# Editing a minibinder against fission yeast Rpb4

The target was Rpb4, a subunit of DNA-directed RNA polymerase II from Schizosaccharomyces pombe. Its modelled binding site was largely helical, with aliphatic and aromatic side chains bordered by charged ones. The starting design, a 93-residue minibinder, met this surface mainly through two helices.

Target sequence: MPRAIFEEDAAQLKLGPEFENEDMLTVSEAKILIETVLAQRARETNGEIPMTDVMKKTVAYFNVFARFKTAEATYACERILGNRFHKFERAQLGTLCCEDAEEARTLIPSLANKIDDQNLQGILDELSTLRKFQD

Starting binder sequence: GDDDIEEEDLELYLMFVKSLLAIAVLTLPKGATVTYKTKKEGDDLYYYINVTSKKPVKARQLMLFKALKPLVEVNIKRISKKKVKITIKVKLN

Folding the sequences together gives this model.
Amino acid sequence: MPRAIFEEDAAQLKLGPEFENEDMLTVSEAKILIETVLAQRARETNGEIPMTDVMKKTVAYFNVFARFKTAEATYACERILGNRFHKFERAQLGTLCCEDAEEARTLIPSLANKIDDQNLQGILDELSTLRKFQD
Amino acid sequence: GDDDIEEEDLELYLMFVKSLLAIAVLTLPKGATVTYKTKKEGDDLYYYINVTSKKPVKARQLMLFKALKPLVEVNIKRISKKKVKITIKVKLN
Repeated sequence: MPRAIFEEDAAQLKLGPEFENEDMLTVSEAKILIETVLAQRARETNGEIPMTDVMKKTVAYFNVFARFKTAEATYACERILGNRFHKFERAQLGTLCCEDAEEARTLIPSLANKIDDQNLQGILDELSTLRKFQD
Repeated sequence: GDDDIEEEDLELYLMFVKSLLAIAVLTLPKGATVTYKTKKEGDDLYYYINVTSKKPVKARQLMLFKALKPLVEVNIKRISKKKVKITIKVKLN
């Protein structure tokens, strides 16, 4: 593991346990999870239970912000990212979908000493191609 | 009944909001000191986030906080080029 995120942010000890134990999902991964829950609920309730207000907001958010629209595309994104990144970096990369390595390093500081620009750009190019041709 | 569905939906919504918030915090400049407090007032959950950075905080580094606005109430106050206060209000119903 590269340096722990908290080592570079010495005061990070105040973030508290609410963030330390959370699963880190991309927007697209969260979309798939939540849509799966809603589909199962629809089957079990014969579609008779209306969506709650918070779930309506969440689904509307996915319609605007999810970069990968299907489970297949989301899983393909997961495969492109592989196992080299911390789960947290995976969530940032899959959610931000930066166009180039310079932008990615600016927005994801933990990448600084983890991967060279050529390899990082290759991953970003694969994600961009997947996003464009997922439909 | 409906109470189970409301609790499940609130849990899923909060999981998603917290995930996005964590990503937003980690997108801040390298070496920034970030502190936060939470406070629950009735059905409202507040996050008060203070950022002190060694480098000016760029608009792109605050982009994910702004992207939370469709889900939660967000207020971003720039104290200086290097100091930002962010208040997030989450309605728990």

All structures and binding outcomes here were computational estimates, and none was measured. Each round edited the parent sequence, meaning the best design up to that point, and was compared with it. Target residues are always labelled as such, and all others belong to the binder.

## Helix 1 and strand 1

Round 1 tested Y13L/V34L, and the predicted interaction with the target suffered. In helix 1, L13 rested against target V54 as the tyrosine had. In strand 1, V34 had lacked a steady partner, whereas L34 touched target E8 and formed a backbone hydrogen bond with target F6. Elsewhere, F16 lost target T58 and L20 lost target Y61. Those losses along helix 1 may have outweighed the gains on the strand, though neither edit was tested alone. Both were dropped.

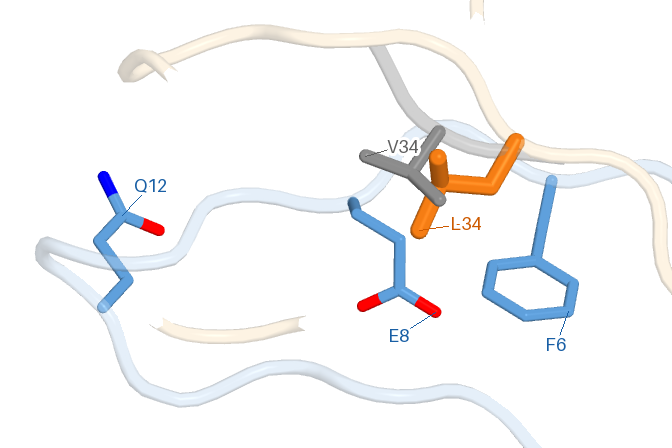
V34L beside target F6, E8 and Q12, with the old side chain in gray, the new one in orange and target residues in blue. Throughout, dashed lines are the polar contacts of just the one model drawn; the text follows the consensus of the predictions, so the two can differ.

Round 2 tested I5E/T27N, a variant predicted to preserve affinity. Both helix 1 positions kept their partners: E5 lay against target R41 and I49, while N27 hydrogen-bonded to target Q92 and touched target L107. Asparagine can donate and accept hydrogen bonds much as threonine does, which may explain the easy exchange. The glutamate formed no salt bridge with the neighbouring arginine. The parent sequence stayed as it was.

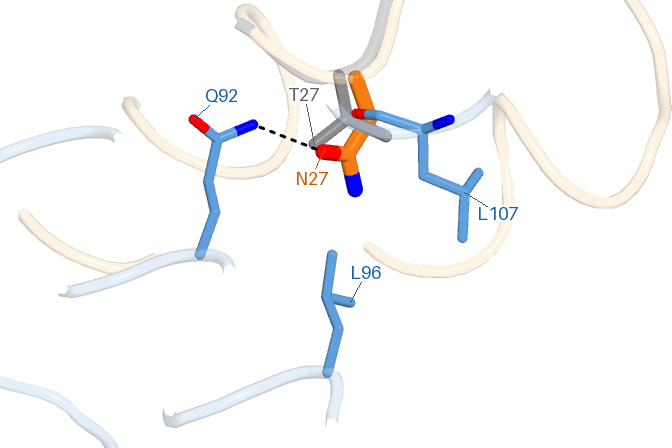
T27N with target Q92, L96 and L107.

Round 3 tested Y13F/S19N, giving a stronger predicted hit than the parent sequence. F13 stayed on target V54, a nonpolar contact with no obvious use for a hydroxyl. N19 kept the serine's hydrogen bond to the backbone of target L25 and also packed against that residue. A closer fit at either position could account for the gain, which came even though T27 lost its hydrogen bond to target Q92. Both edits were carried forward.

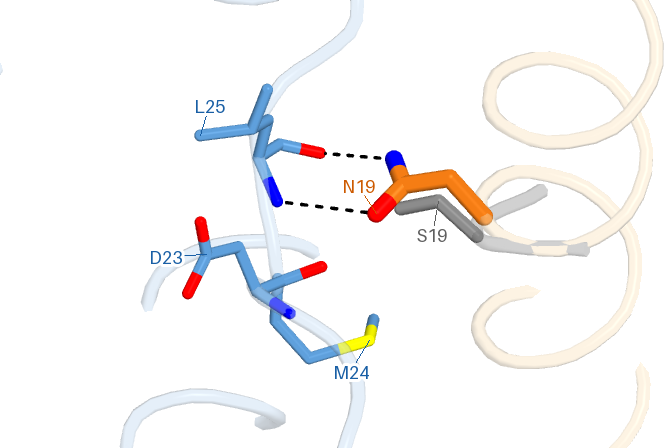
S19N with target D23, M24 and L25.

## Around target Y61 and Q92

Round 4 tested T33D/L71F, which appeared detrimental to predicted binding. In helix 2, F71 kept contact with target K57 and Y61 and reached target T58, but the backbone hydrogen bond to target K57 disappeared. In strand 1, a threonine that had only grazed target F6 became an aspartate close to target E7. Repulsion between the acids, the bulk of the new ring, or both could have been responsible. The pair was discarded.

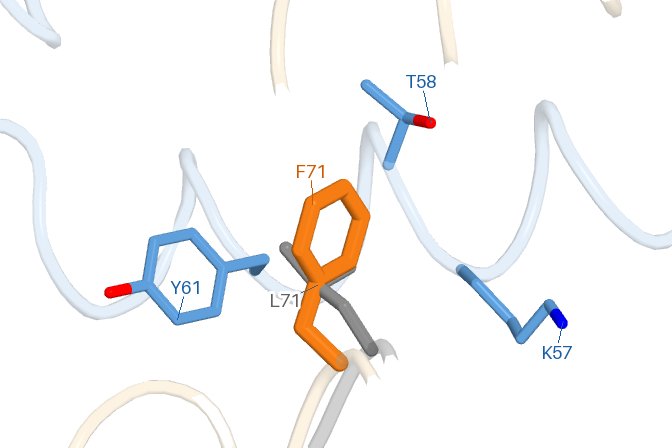
L71F with target K57, T58 and Y61.

Round 5 tested I23F/G31R, which, per the model, probably lowered affinity. I23, in helix 1, had sat against target A91 and Q92. The larger phenylalanine left target Q92 and lay among target M24, A91 and T95. In the following loop, R31 gained a salt bridge to target D9. The ring may have fitted this spot less well than a branched aliphatic chain, although the loss of a flexible loop glycine could also have mattered. Neither edit was kept.

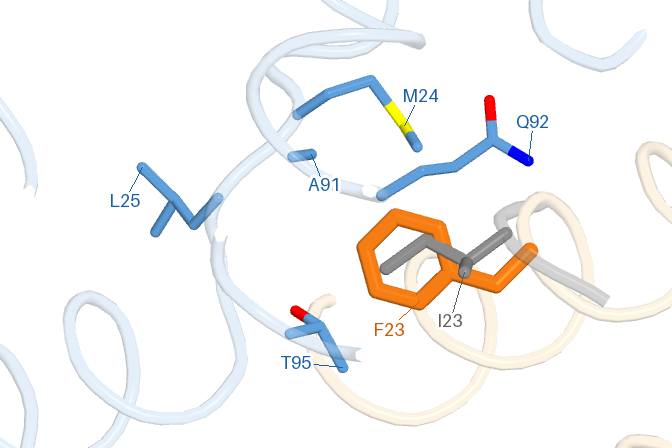
I23F with target M24, A91, Q92 and T95.

Round 6 tested I23S/T27N, and the modelled interaction with the target weakened. S23 still touched target Q92 but no longer reached target A91. N27 remained against target L107 and added a hydrogen bond to its backbone. Because T27N had been tolerated in round 2, albeit in a different background, the likelier cause was the loss of nonpolar packing at position 23. The parent sequence was retained.

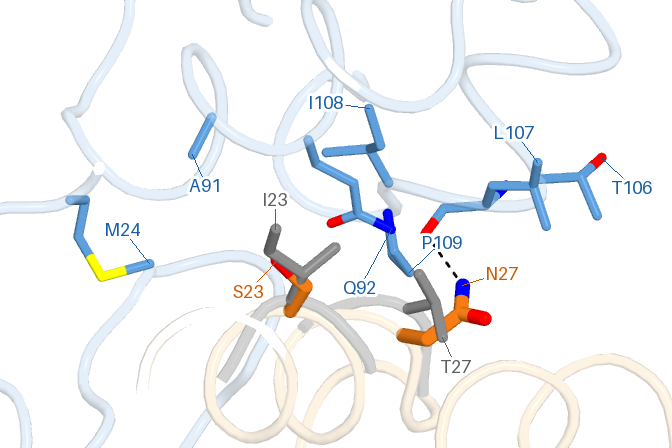
I23S and T27N with target M24, A91, Q92 and L107.

## Near target F19, F88 and K57

Round 7 tested A22V/A32K, which was computed to be affinity-preserving. In helix 1, V22 kept the alanine's contacts with target F19 and M24 and extended to target L15 and F88. Loop residue K32 made a backbone hydrogen bond with target E8. Meanwhile, K18 lost its salt bridge to target E22, and V25 lost target L15. The hydrophobic patch seemed to have room for valine, but gains and losses may have cancelled. The edits were not adopted.

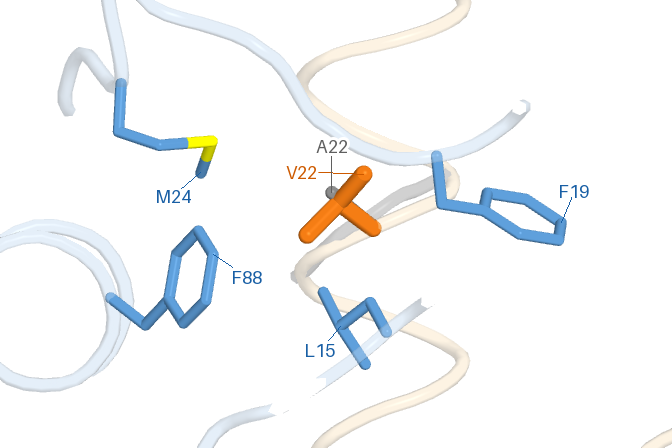
A22V with target L15, F19, M24 and F88.

Round 8 tested T33L/L71M, yielding a predicted hit comparable to the parent sequence. L33 leaned on target E7, and M71 held the leucine's packing against target K57 and Y61. The backbone hydrogen bond to target K57 was lost here too, so its loss alone was unlikely to explain round 4. An uncharged residue at 33 or a flexible chain at 71 may have been easier to accommodate. Neither edit went forward.

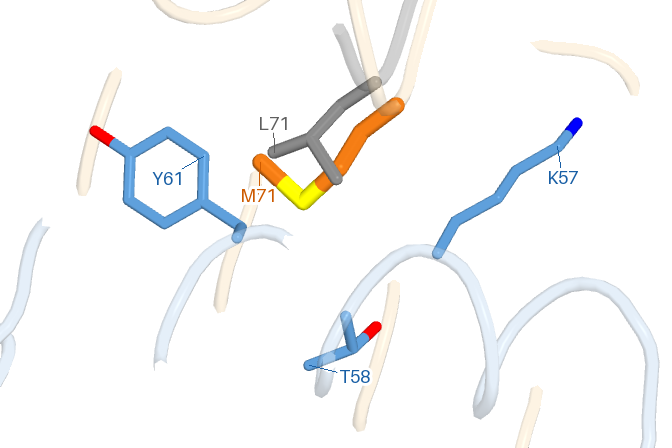
L71M with target K57, T58 and Y61.

Round 9 tested L26K/A32V/R60P, which appeared inconsequential for predicted binding. In helix 1, L26 had nestled among target L13, L15, F88 and Q92. K26 lay against target F6 and F88 and retained the backbone hydrogen bond to target Q92. V32 only brushed the target's N-terminus, and P60, in helix 2, gave up the arginine's contact with target L107. The binder also shifted on the target, making individual effects hard to read. The parent sequence stood.

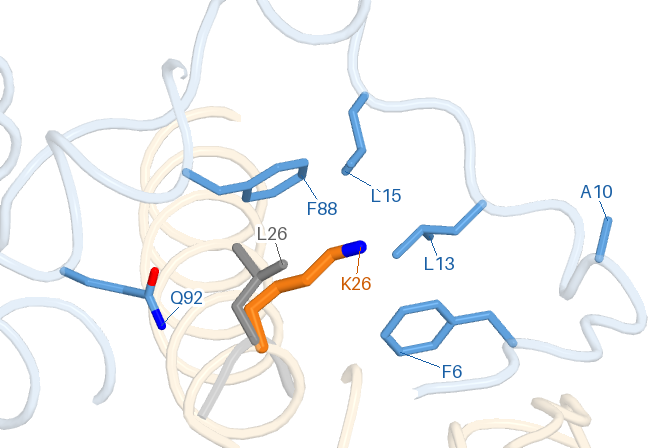
L26K with target F6, L13, L15, F88 and Q92.

## The contact faces of helices 1 and 2

Round 10 tested F16V/K18L, which, according to the model, probably did not alter affinity. F16 had spanned target V27, A30, T58, Y61 and F62, whereas the smaller valine met only target I34 and F62. L18 could not keep the lysine's salt bridge to target E22. New packing elsewhere, including L12 on target I34, may have compensated, but the contacts did not fully explain this tolerance. The edits were set aside.

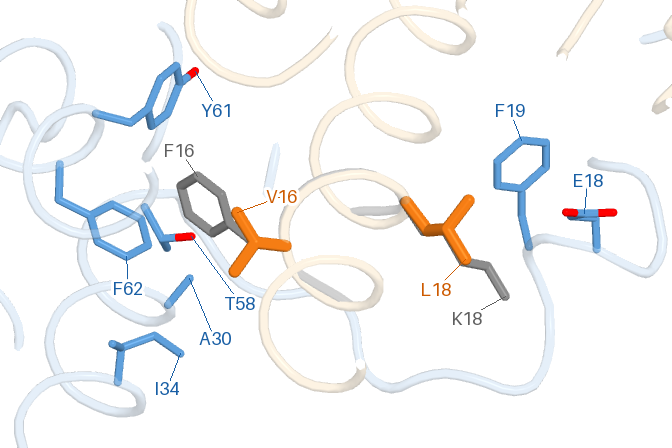
F16V and K18L with target E18, F19, A30, I34, Y61 and F62.

Round 11 tested L26G/Y47E/A67S, and the predicted interaction with the target benefited. G26 shed the leucine's packing but kept the backbone hydrogen bond to target Q92. In strand 2, E47 placed a negative charge near target E18. In helix 2, where A67 had bonded to target Y61 through its backbone, S67 hydrogen-bonded to the same residue and also touched target F65. The serine offered the most obvious chemical gain, but it was not isolated, and the contacts suggested no benefit from the other two edits. All three entered the parent sequence.

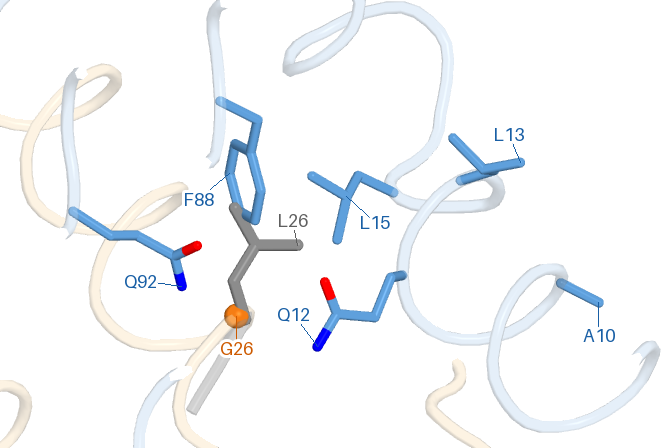
L26G with target L13, L15, F88 and Q92.

Round 12 tested P70M/E73D, a variant predicted to enhance affinity. In helix 2, P70 had touched only target Y61, while methionine stretched across target A60, Y61, V64 and F65. S67 also settled against target Y61. Position 73, in strand 3, had no steady target contact before or after. Fuller coverage of the hydrophobic patch was therefore the likelier explanation, perhaps helped by removing a proline from a helix. Both edits were carried forward.

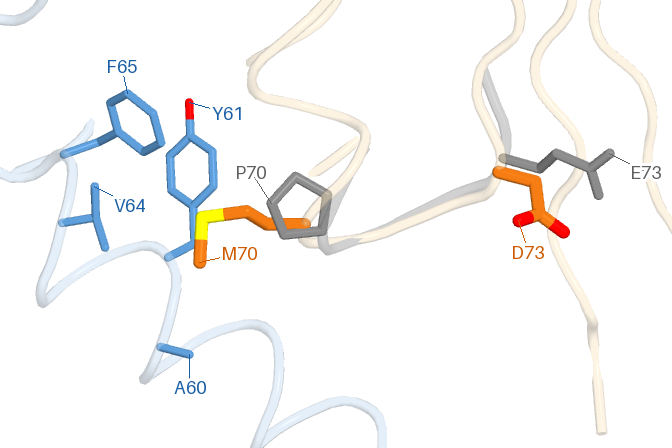
P70M and E73D with target A60, Y61, V64 and F65.

## Along the length of helix 1

Round 13 tested E6D/L12E, giving a predicted hit on a par with the parent sequence. D6, like the glutamate before it, only skimmed target T52. E12 traded the leucine's contact with target V37 for one with target I34, and E8 lost its salt bridge to target R41. A charge beside nonpolar residues is often costly, but glutamate's methylene groups may have supplied enough packing. Neither edit was retained.

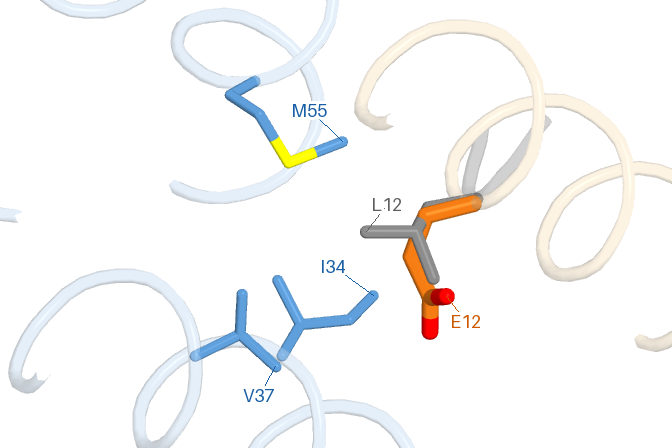
L12E with target I34, V37 and M55.

Round 14 tested N19D/G26K, which appeared to make no difference to computed binding. D19 preserved the asparagine's interactions with target L25 and added a hydrogen bond to target N21. K26 lay along target L13, L15 and F88, bonded to the backbone of target L13, and kept its own backbone bond to target Q92. Together with rounds 9 and 11, this suggested that side-chain packing at position 26 counted for little. The parent sequence was unchanged.

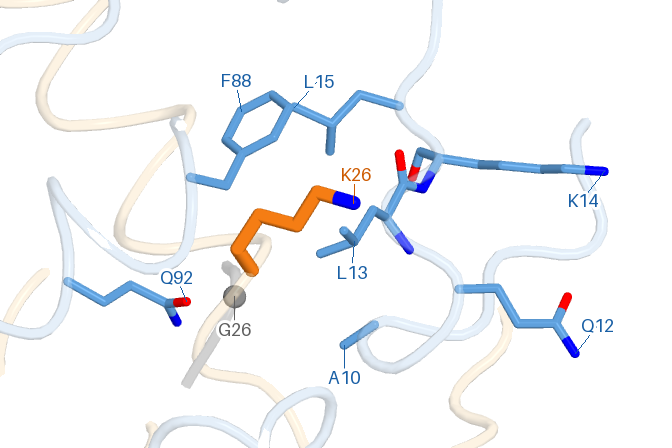
G26K with target L13, L15, F88 and Q92.

Round 15 tested D9W/F16E, which the model indicated probably reduced affinity. W9 spread over target V37, L38, R41, T52 and M55 and bonded to the backbone of target P50. However, it gave up the aspartate's salt bridge to target R41 and hydrogen bond to target T52. E16 kept only target F62 and brought a carboxylate into a largely nonpolar patch. Since valine had been tolerated there, charge seemed a likelier problem than reduced size, though the edit at position 9 could equally have been responsible. Both were dropped.

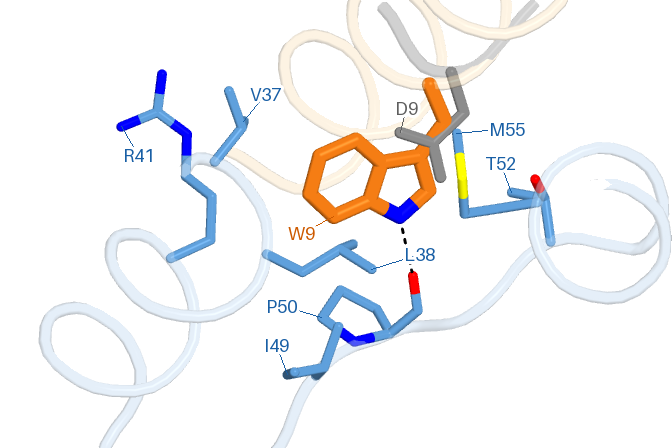
D9W with target V37, L38, R41, P50, T52 and M55.

## The interface as a whole

The best design emerged from round 12 and carried Y13F/S19N/L26G/Y47E/A67S/P70M/E73D. Its predicted binding was far better than that of the starting design, and its interface was modelled with confidence.

Final binder sequence: GDDDIEEEDLELFLMFVKNLLAIAVGTLPKGATVTYKTKKEGDDLYEYINVTSKKPVKARQLMLFKSLKMLVDVNIKRISKKKVKITIKVKLN

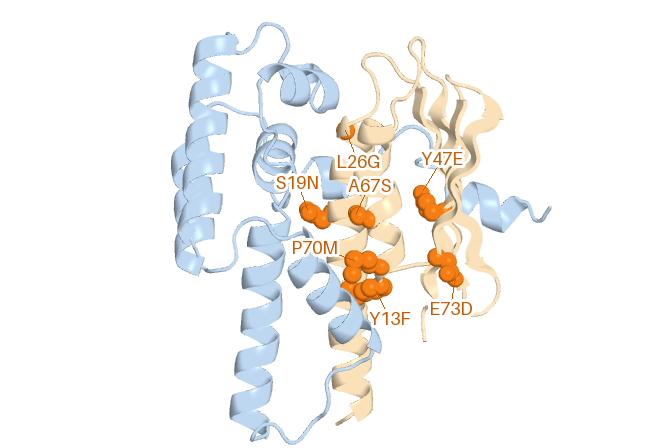
The final complex, with the target in pale blue, the binder in pale orange and side chains that differ from the start as orange spheres.

On helix 1, the predictions favored nonpolar side chains on the target's hydrophobic surface: F13 on target V54, phenylalanine or valine at 16 near target F62, and I23 against target A91 and Q92. Polar contacts accompanied them, with D9 pairing with target R41 and asparagine or aspartate at 19 bonding to the backbone of target L25. Position 26 needed no side chain to keep its bond to target Q92. On helix 2, they favored covering the surface around target Y61 and F65 with a small hydrogen-bonding residue at 67, a long nonpolar one at 70, and leucine or methionine at 71.

The predictions disfavored variants with an aromatic or small polar residue at 23, tryptophan at 9 combined with an acid at 16, an acid at 33 combined with a ring at 71, or leucines at both 13 and 34. Because edits always came in groups, the preferences at single positions remained inferences. Extra contacts from the loop and strand 1 to the target's N-terminal stretch never accompanied a predicted gain.